Biochemist: The target is the quinol monooxygenase YgiN from Desulfovibrio.

Target sequence: MDSIKIVAEIKLKPEYRQELFPVLQALVEGSLTETGNNVYDLTENMSLPGHFFVIEEWKSDKAIEEHNETPHFKAFVTAIDVKGVALSITKPKSLF

Starting nanobody: DVQLVESGGGLVQPGGSLRLSCAASGDILRIYPMGWYRQAPGKQRELVATIGSSGGAEYADSVKGRFTISRDNAKNTVYLQMNSLRPEDTAVYYCNAIALTRRLRFRIYWGQGTLVTVSS

Folding the sequences together gives this model.
């Protein structure tokens, strides 16, 4: 079965970082409970505080569609939207 | 960008019905959950109903059995059928949606609101 990789990017101002940690933590914890999820790793650019990448792997496009409907995803998008921040996604393909 | 426009609000007597509509337009690749919220004067905005893209609906306890949320994905439109209206349903009703744009960005979008007044 072919899994699907996602790299998501969030660019927060450093001063919002601490305030949003509970929402970010809930997003990760919720996402890891989804049966369609293989990987959900929230990381931060070591050179740019507040710039996050989420490294994700999903079993199917359906799993991704279900994820995008979850309360933890909705709460997360709502929280960053209040700060004027969007979630950007890329679906990279493994070359080897 | 994406715009949400509500319609269908108005003045209605207790026990009456109204149907609200909210159409999404703009740079839309995919719309995910849509919902209706309301805000009465002096109160916080509260959830009324949500509906997923596959039609799964959830309701606030205060409106269960009286309100029905539905959506037409071909028209990017969400509806709220409000029956057996009560004075406490008086509020500005807002729709929202989480949408993925063609630039591959997720945002939450809100409409401007439509006023519902339930009064004799």
């Amino acid at each position: 079965m072919d899994s699907i990789k996602i790299v998501a990017e969030i660019k927060l101002k450093p001063e919002y970082r601490q305030e949003l940690f509970p929402v970010l933590q809930a997003l990760v914890e919720g996402s890891l409970t989804e049966t369609g999820n293989n990987v959900y790793d929230l990381t931060e650019n070591m050179s740019l505080p507040g710039h996050f990448f989420v490294i994700e792997e999903w079993k199917s496009d359906k799993a991704i569609e279900e994820h995008n409907e979850t309360p933890h995803f909705k709460a997360f998008v709502t929280a960053i939207d209040v700060k004027g921040v969007a979630l950007s996604i890329t679906k990279p393909k493994s070359l080897f | 960008d994406v715009q949400l426009v509500e319609s269908g609000g108005g003045l209605v007597q207790p026990g009456g019905s109204l149907r609200l509509s909210c159409a999404a337009s703009g740079d839309i690749l995919r719309i995910y959950p849509m919902g209706w919220y309301r805000q009465a004067p002096g109160k916080q905005r509260e959830l009324v109903a949500t509906i997923g893209s596959s039609g799964g609906a959830e309701y606030a306890d205060s409106v269960k059995g009286r309100f029905t949320i539905s959506r037409d994905n071909a028209k990017n439109t969400v509806y709220l059928q409000m029956n057996s209206l009560r004075p406490e349903d008086t509020a500005v009703y807002y729709c929202n949606a989480i949408a993925l744009t063609r630039r591959l960005r997720f945002r939450i979008y809100w409409g401007q609101g439509t006023l519902v007044t339930v009064s004799s």

Structural biologist: All the structures and outcomes we discuss are computed predictions, and none is a measurement.

Biochemist: Numbering sequentially along each chain, round one is G52D/F106Y/R107F. What do the original residues touch?

Structural biologist: In CDR2, Gly52 grazes target Glu69. In CDR3, Phe106 rests against the target's Asn68, Phe73, Leu87 and Ile89, while Arg107 forms a salt bridge with its Asp81. The predicted effect is strongly negative, with no reliable pose. Putting an acid near Glu69 and removing the salt bridge are both plausible causes.

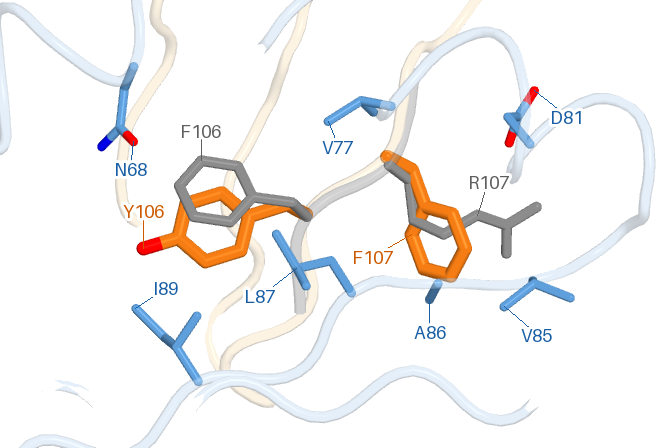
F106Y/R107F overlaid on the starting pose near target Asn68, Asp81 and Leu87, with old side chains gray, new ones orange and target residues blue. These views use one predicted model apiece and draw its polar contacts as dashes; the text counts only contacts that most of the models share.

Biochemist: What about Y32R/L100T?

Structural biologist: Tyr32, in CDR1, hydrogen-bonds to target Glu65 and Asn68 and leans on Glu69. Leu100, in CDR3, touches target Ile89. The pair underperforms badly in silico, and its placement is uncertain. Arginine suits the nearby acids in charge, but may be a poor substitute for a flat ring.

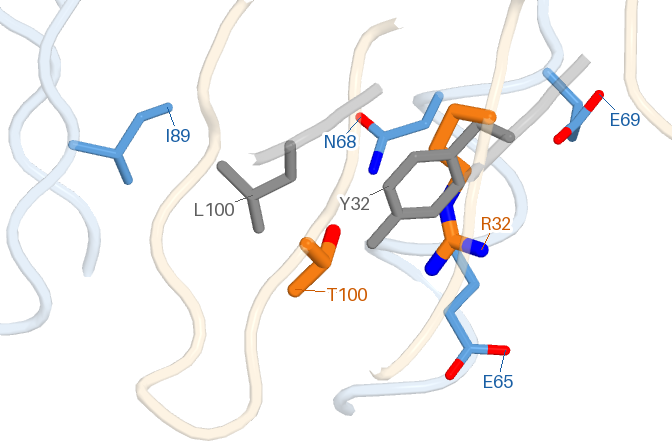
Y32R/L100T with target Glu65, Asn68, Glu69 and Ile89.

Biochemist: And Y32F/L104I?

Structural biologist: Tyr32 changes alongside Leu104, whose backbone hydrogen-bonds to that of target Ile89. This is expected to hurt greatly, and no dependable complex emerges. Phenylalanine keeps the ring but lacks the hydroxyl, so Tyr32's hydrogen bonds may matter, though Ile104 could share the blame.

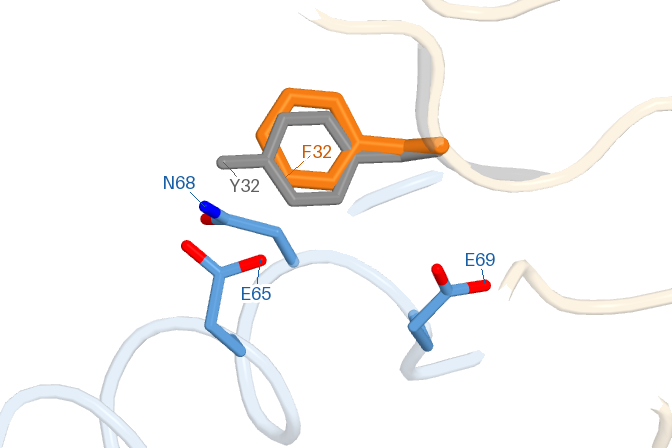
Y32F overlaid on the starting pose beside target Glu65, Asn68 and Glu69.

Biochemist: How does Y32P/S53R fare?

Structural biologist: Besides Tyr32, it replaces Ser53 in CDR2, which hydrogen-bonds to target Glu69 through both side chain and backbone. It falls far below the template in silico, without a trustworthy pose. Proline cannot donate hydrogen bonds, and arginine may be too long for the serine's role.

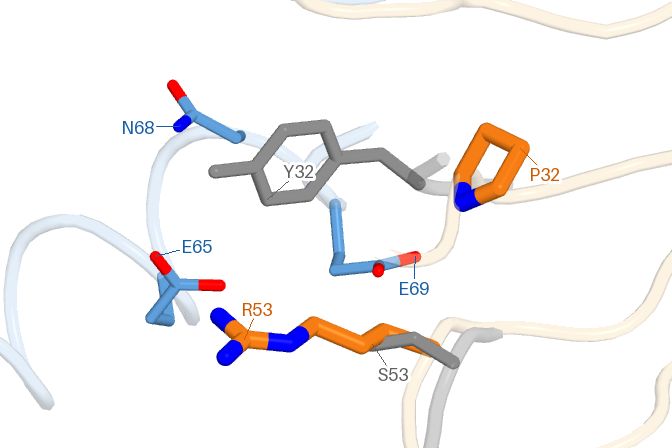
Y32P/S53R overlaid on the starting pose near target Glu65, Asn68 and Glu69.

Biochemist: What happens with Y32R/R105G?

Structural biologist: Tyr32 lies on the target's helix, and Arg105, in CDR3, on its Ala86 and Ser88. The predicted effect is very negative, and the binding mode is unresolved. Beyond the loss of the tyrosine, glycine may loosen the loop.

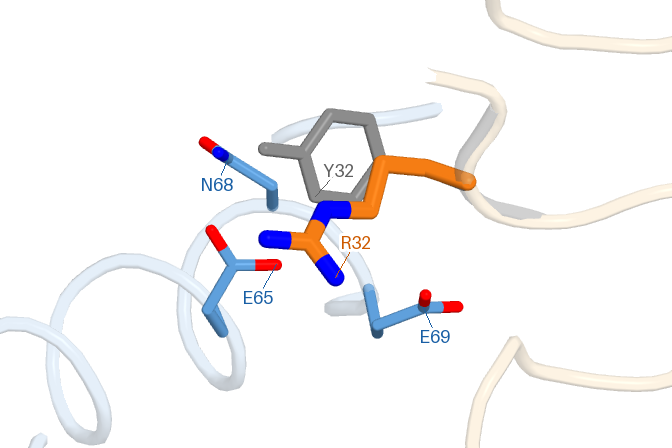
Y32R overlaid on the starting pose beside target Glu65, Asn68 and Glu69.

Biochemist: And G52S/S53T?

Structural biologist: Both nanobody residues face target Glu69, Gly52 only just reaching it and Ser53 hydrogen-bonding to it. The variant underperforms in silico, though less severely than the earlier ones. Its pose is unreliable, so I can only suggest that this turn has little room for extra atoms.

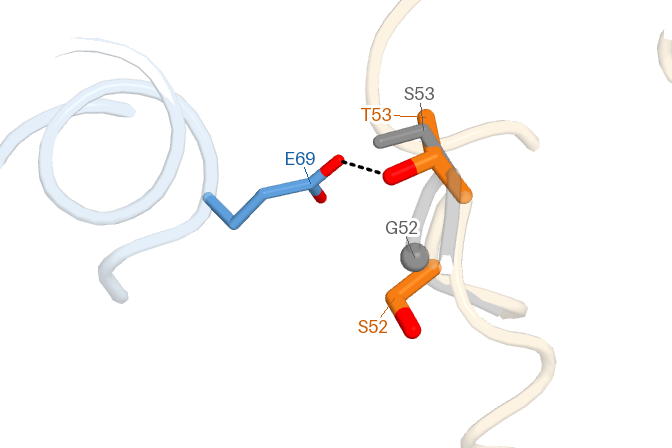
G52S/S53T beside target Glu69.

Biochemist: What does R30Y/S53T do?

Structural biologist: Arg30, in CDR1, forms a salt bridge with target Glu65, and Ser53 holds Glu69. The combination is expected to hurt a great deal, with no convincing placement. Threonine keeps a hydroxyl, but its methyl may disturb the geometry. The share due to Tyr30 is unknown.

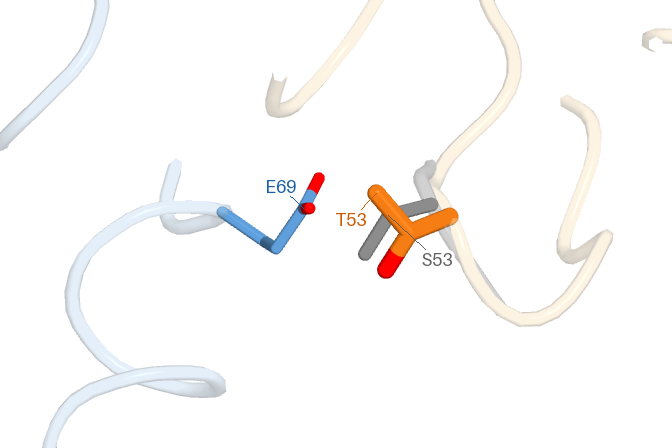
S53T overlaid on the starting pose beside target Glu69.

Biochemist: How about P33R/S53P?

Structural biologist: Pro33, in CDR1, sits against target Glu69, the partner of Ser53. The predicted effect is sharply negative, and the pose is uncertain. Proline at 53 has neither a hydroxyl nor a backbone NH to offer, and replacing Pro33 may reshape CDR1.

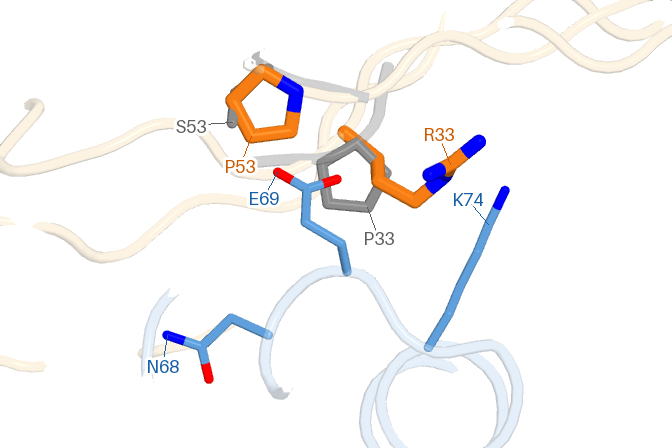
P33R/S53P overlaid on the starting pose near target Asn68, Glu69 and Lys74.

Biochemist: And R30T/L104Y/F106I?

Structural biologist: Arg30 pairs with target Glu65. Leu104 and Phe106 make backbone hydrogen bonds to the target's strand, at Ile89 and Leu87, and Phe106's ring reaches its Asn68 and Phe73. This outperforms the starting design in silico and becomes the template.

Biochemist: What changes at the interface?

Structural biologist: Thr30 has no lasting contact, so that salt bridge is dispensable here. Tyr104 and Ile106 keep the backbone pairing, and Ile106 still nestles against target Phe73, Leu87 and Ile89 but leaves Asn68. Elsewhere, Ser53 gains a hydrogen bond to target Glu65 as Tyr32 loses its own. Ser54 reaches target Lys62, Ile108 meets target Val77, and Leu100 leaves target Ile89. A compact, strand-favoring isoleucine may let the nanobody settle better, but no single mutation can take the credit.

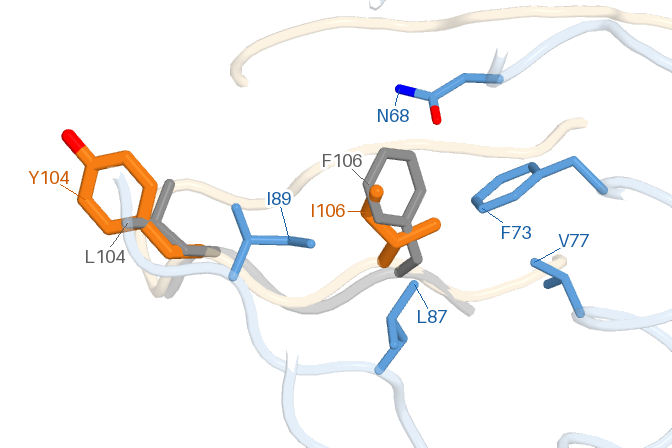
L104Y/F106I with target Asn68, Phe73, Leu87 and Ile89.

Biochemist: On that template, what about S53R/R105F/I106Y?

Structural biologist: Ser53 bonds to target Glu65 and Glu69, Arg105 touches target Ala86 and hydrogen-bonds to Ser88, and Ile106 occupies the hydrophobic patch. The variant underperforms heavily in silico. Arg53 makes a salt bridge with Glu65 but holds Glu69 only through its backbone. Phe105 covers Ala86 and Ser88, and Tyr106 hydrogen-bonds to target Asn68. Meanwhile, Ser54 loses target Lys62 and Arg107 loses target Asp81. The bulkier residues may shift the loops, so that new contacts cost existing ones.

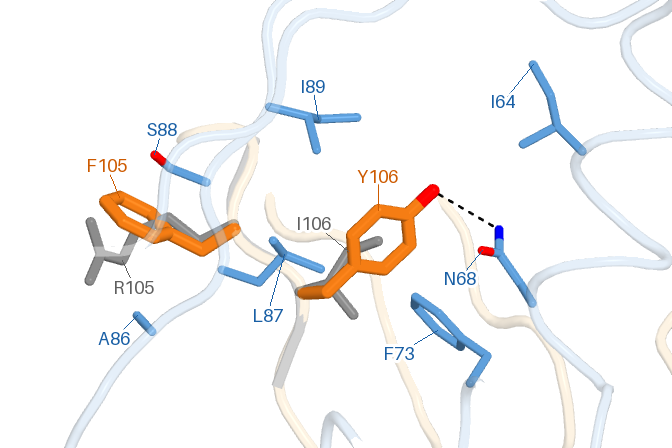
R105F/I106Y with target Asn68, Phe73, Ala86 and Ser88.

Biochemist: How does S54N/I106F do?

Structural biologist: Ser54 hydrogen-bonds to target Lys62, and Ile106 sits against target Phe73, Leu87 and Ile89. The pair is expected to hurt considerably, and no reliable pose results. Phenylalanine is the starting residue at 106, so it can fit, but it may suit this template less well. Asn54 could also contribute.

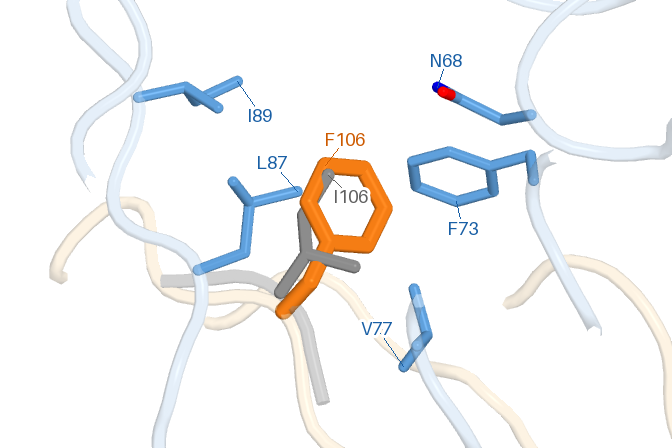
I106F among target Asn68, Phe73, Val77, Leu87 and Ile89.

Biochemist: And S53A/S54T/I98V?

Structural biologist: The serines bond to the target's Glu65, Glu69 and Lys62, while Ile98, in CDR3, rests on its Lys74 and Val77. The predicted effect is strongly negative, with the placement in doubt. Alanine removes a hydroxyl and valine shortens a hydrophobic contact, and either could matter.

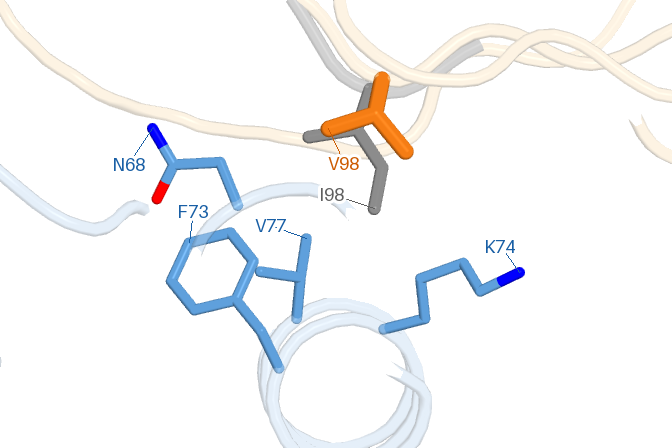
I98V overlaid on the template's pose near target Phe73, Lys74 and Val77.

Biochemist: What of Y104G/I108D?

Structural biologist: Tyr104 pairs with the backbone of target Ile89, and Ile108 lies against target Val77 and Asp81. The variant trails the template by far in silico and lacks a credible pose. Asp108 would probably be repelled by Asp81, and glycine may make the paired segment too flexible.

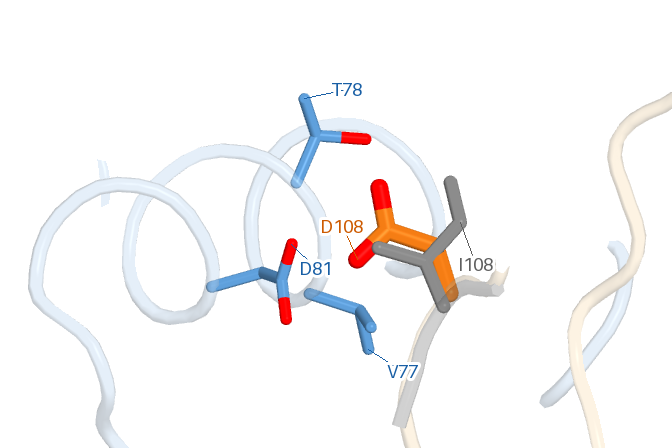
I108D overlaid on the template's pose near target Val77, Thr78 and Asp81.

Biochemist: And S54N/I106R/I108M?

Structural biologist: Ser54 contacts target Lys62, Ile106 the patch around target Phe73, and Ile108 target Val77 and Asp81. This is expected to hurt severely, and the complex is poorly defined. A charged arginine in a hydrophobic patch is the likeliest culprit, though it is not tested alone.

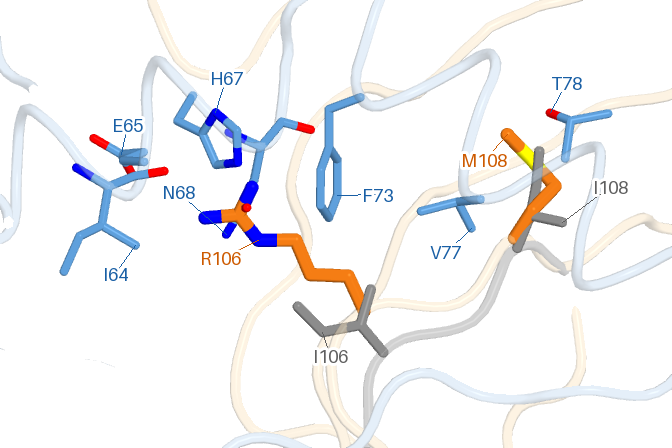
I106R/I108M overlaid on the template's pose near target Asn68, Phe73 and Val77.

Biochemist: What happens with S54R/R105F?

Structural biologist: Ser54 hydrogen-bonds to target Lys62, while Arg105 touches target Ala86 and bonds to Ser88. The predicted effect is positive, and this becomes the template. Arg54 lies along Lys62 and forms a salt bridge with target Glu65, and Phe105 spreads over Ala86 and Ser88. Arginine at 54 may reach the acid while leaving Ser53's bonds intact, and a ring plausibly suits those small strand residues. R105F also appears in a losing variant, so its own contribution is unclear.

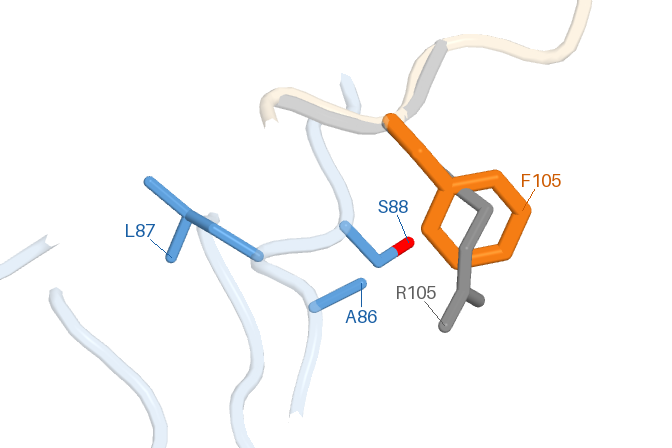
R105F beside target Ala86, Leu87 and Ser88.

Biochemist: From there, how does Y32R/I106F fare?

Structural biologist: Tyr32 lies across target Glu65, Asn68 and Glu69, hydrogen-bonding to Asn68, and Ile106 remains against target Phe73, Leu87 and Ile89. The pair underperforms greatly in silico, with no settled pose. Both mutations appear in earlier losses, and I cannot separate them.

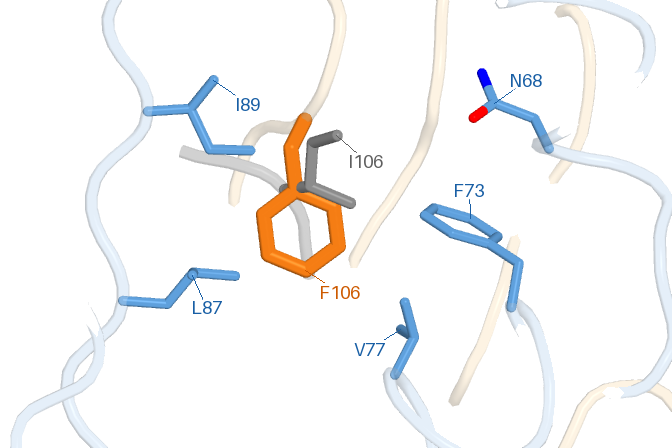
I106F near target Asn68, Phe73, Leu87 and Ile89.

Biochemist: And R54G/I106F?

Structural biologist: Arg54 contacts target Lys62 and Glu65, and Ile106 the hydrophobic patch. The predicted effect is very negative, and the pose is again doubtful. Glycine gives up the salt bridge. Every return to Phe106 loses, which hints at a preference for isoleucine, but each comes with another mutation.

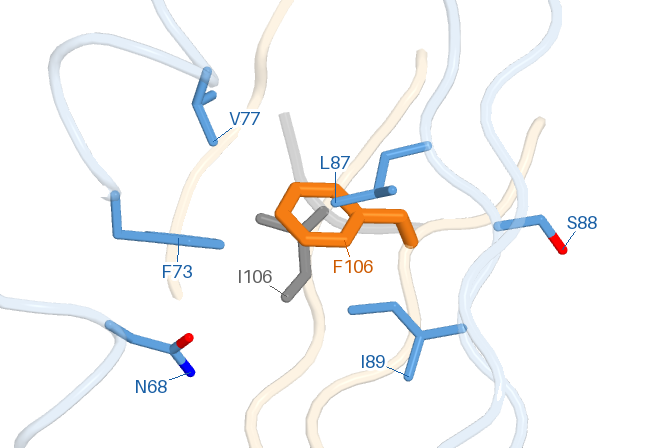
I106F with target Phe73, Val77, Leu87, Ser88 and Ile89.

Biochemist: What about Y32I/P33G/I108M?

Structural biologist: Tyr32 covers target Glu65, Asn68 and Glu69, Pro33 touches target Glu69 and Lys74, and Ile108 meets target Val77 and Asp81. The set is expected to hurt substantially. Ile32 only touches Asn68, without a hydrogen bond, Gly33 has no stable contact, and Ile98 loses Lys74. Met108 adds target Thr78, which apparently cannot offset CDR1's reduced contact.

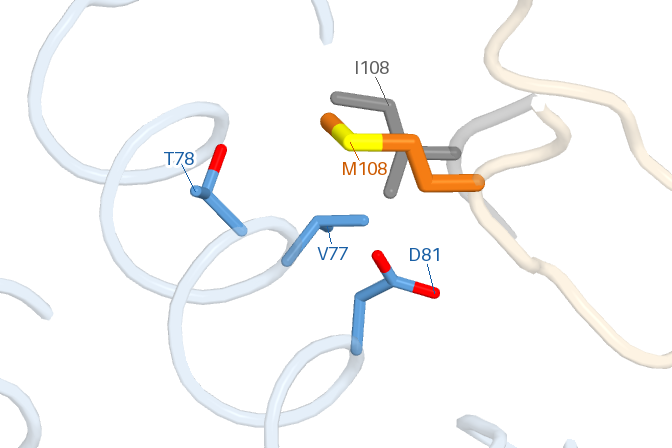
I108M with target Val77, Thr78 and Asp81.

Biochemist: Which design is best overall?

Structural biologist: The one carrying R30T/S54R/L104Y/R105F/F106I. It far outperforms the starting nanobody in silico, although confidence in its predicted interface is only moderate.

Final sequence: DVQLVESGGGLVQPGGSLRLSCAASGDILTIYPMGWYRQAPGKQRELVATIGSRGGAEYADSVKGRFTISRDNAKNTVYLQMNSLRPEDTAVYYCNAIALTRRYFIRIYWGQGTLVTVSS

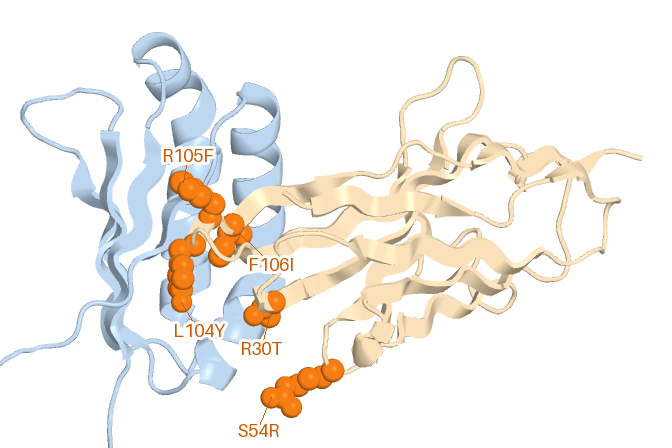
The whole final complex, with the target pale blue, the nanobody pale orange and side chains that differ from the start as orange spheres.

Biochemist: So what does this target want from a binder?

Structural biologist: Against the target's helix from Lys62 to Glu69, the predictions favor Tyr32 for its ring and hydrogen bonding, Pro33 beside it, a small hydroxyl at 53 for Glu65 and Glu69, and arginine at 54 to reach Glu65. Along the target's strand, they favor backbone pairing from nanobody positions 104 and 106, with aromatic residues at 104 and 105. Isoleucines at 98, 106 and 108 cover the largely hydrophobic surface formed by target Phe73, Val77, Leu87 and Ile89.

Biochemist: And what should a designer avoid?

Structural biologist: The predictions disfavor replacing Tyr32 or Ser53, putting acids near target Glu69 or Asp81, placing a charge at 106, and introducing glycine at contact positions. Since every round combines mutations, these are inferences from patterns, and no single residue's effect is isolated.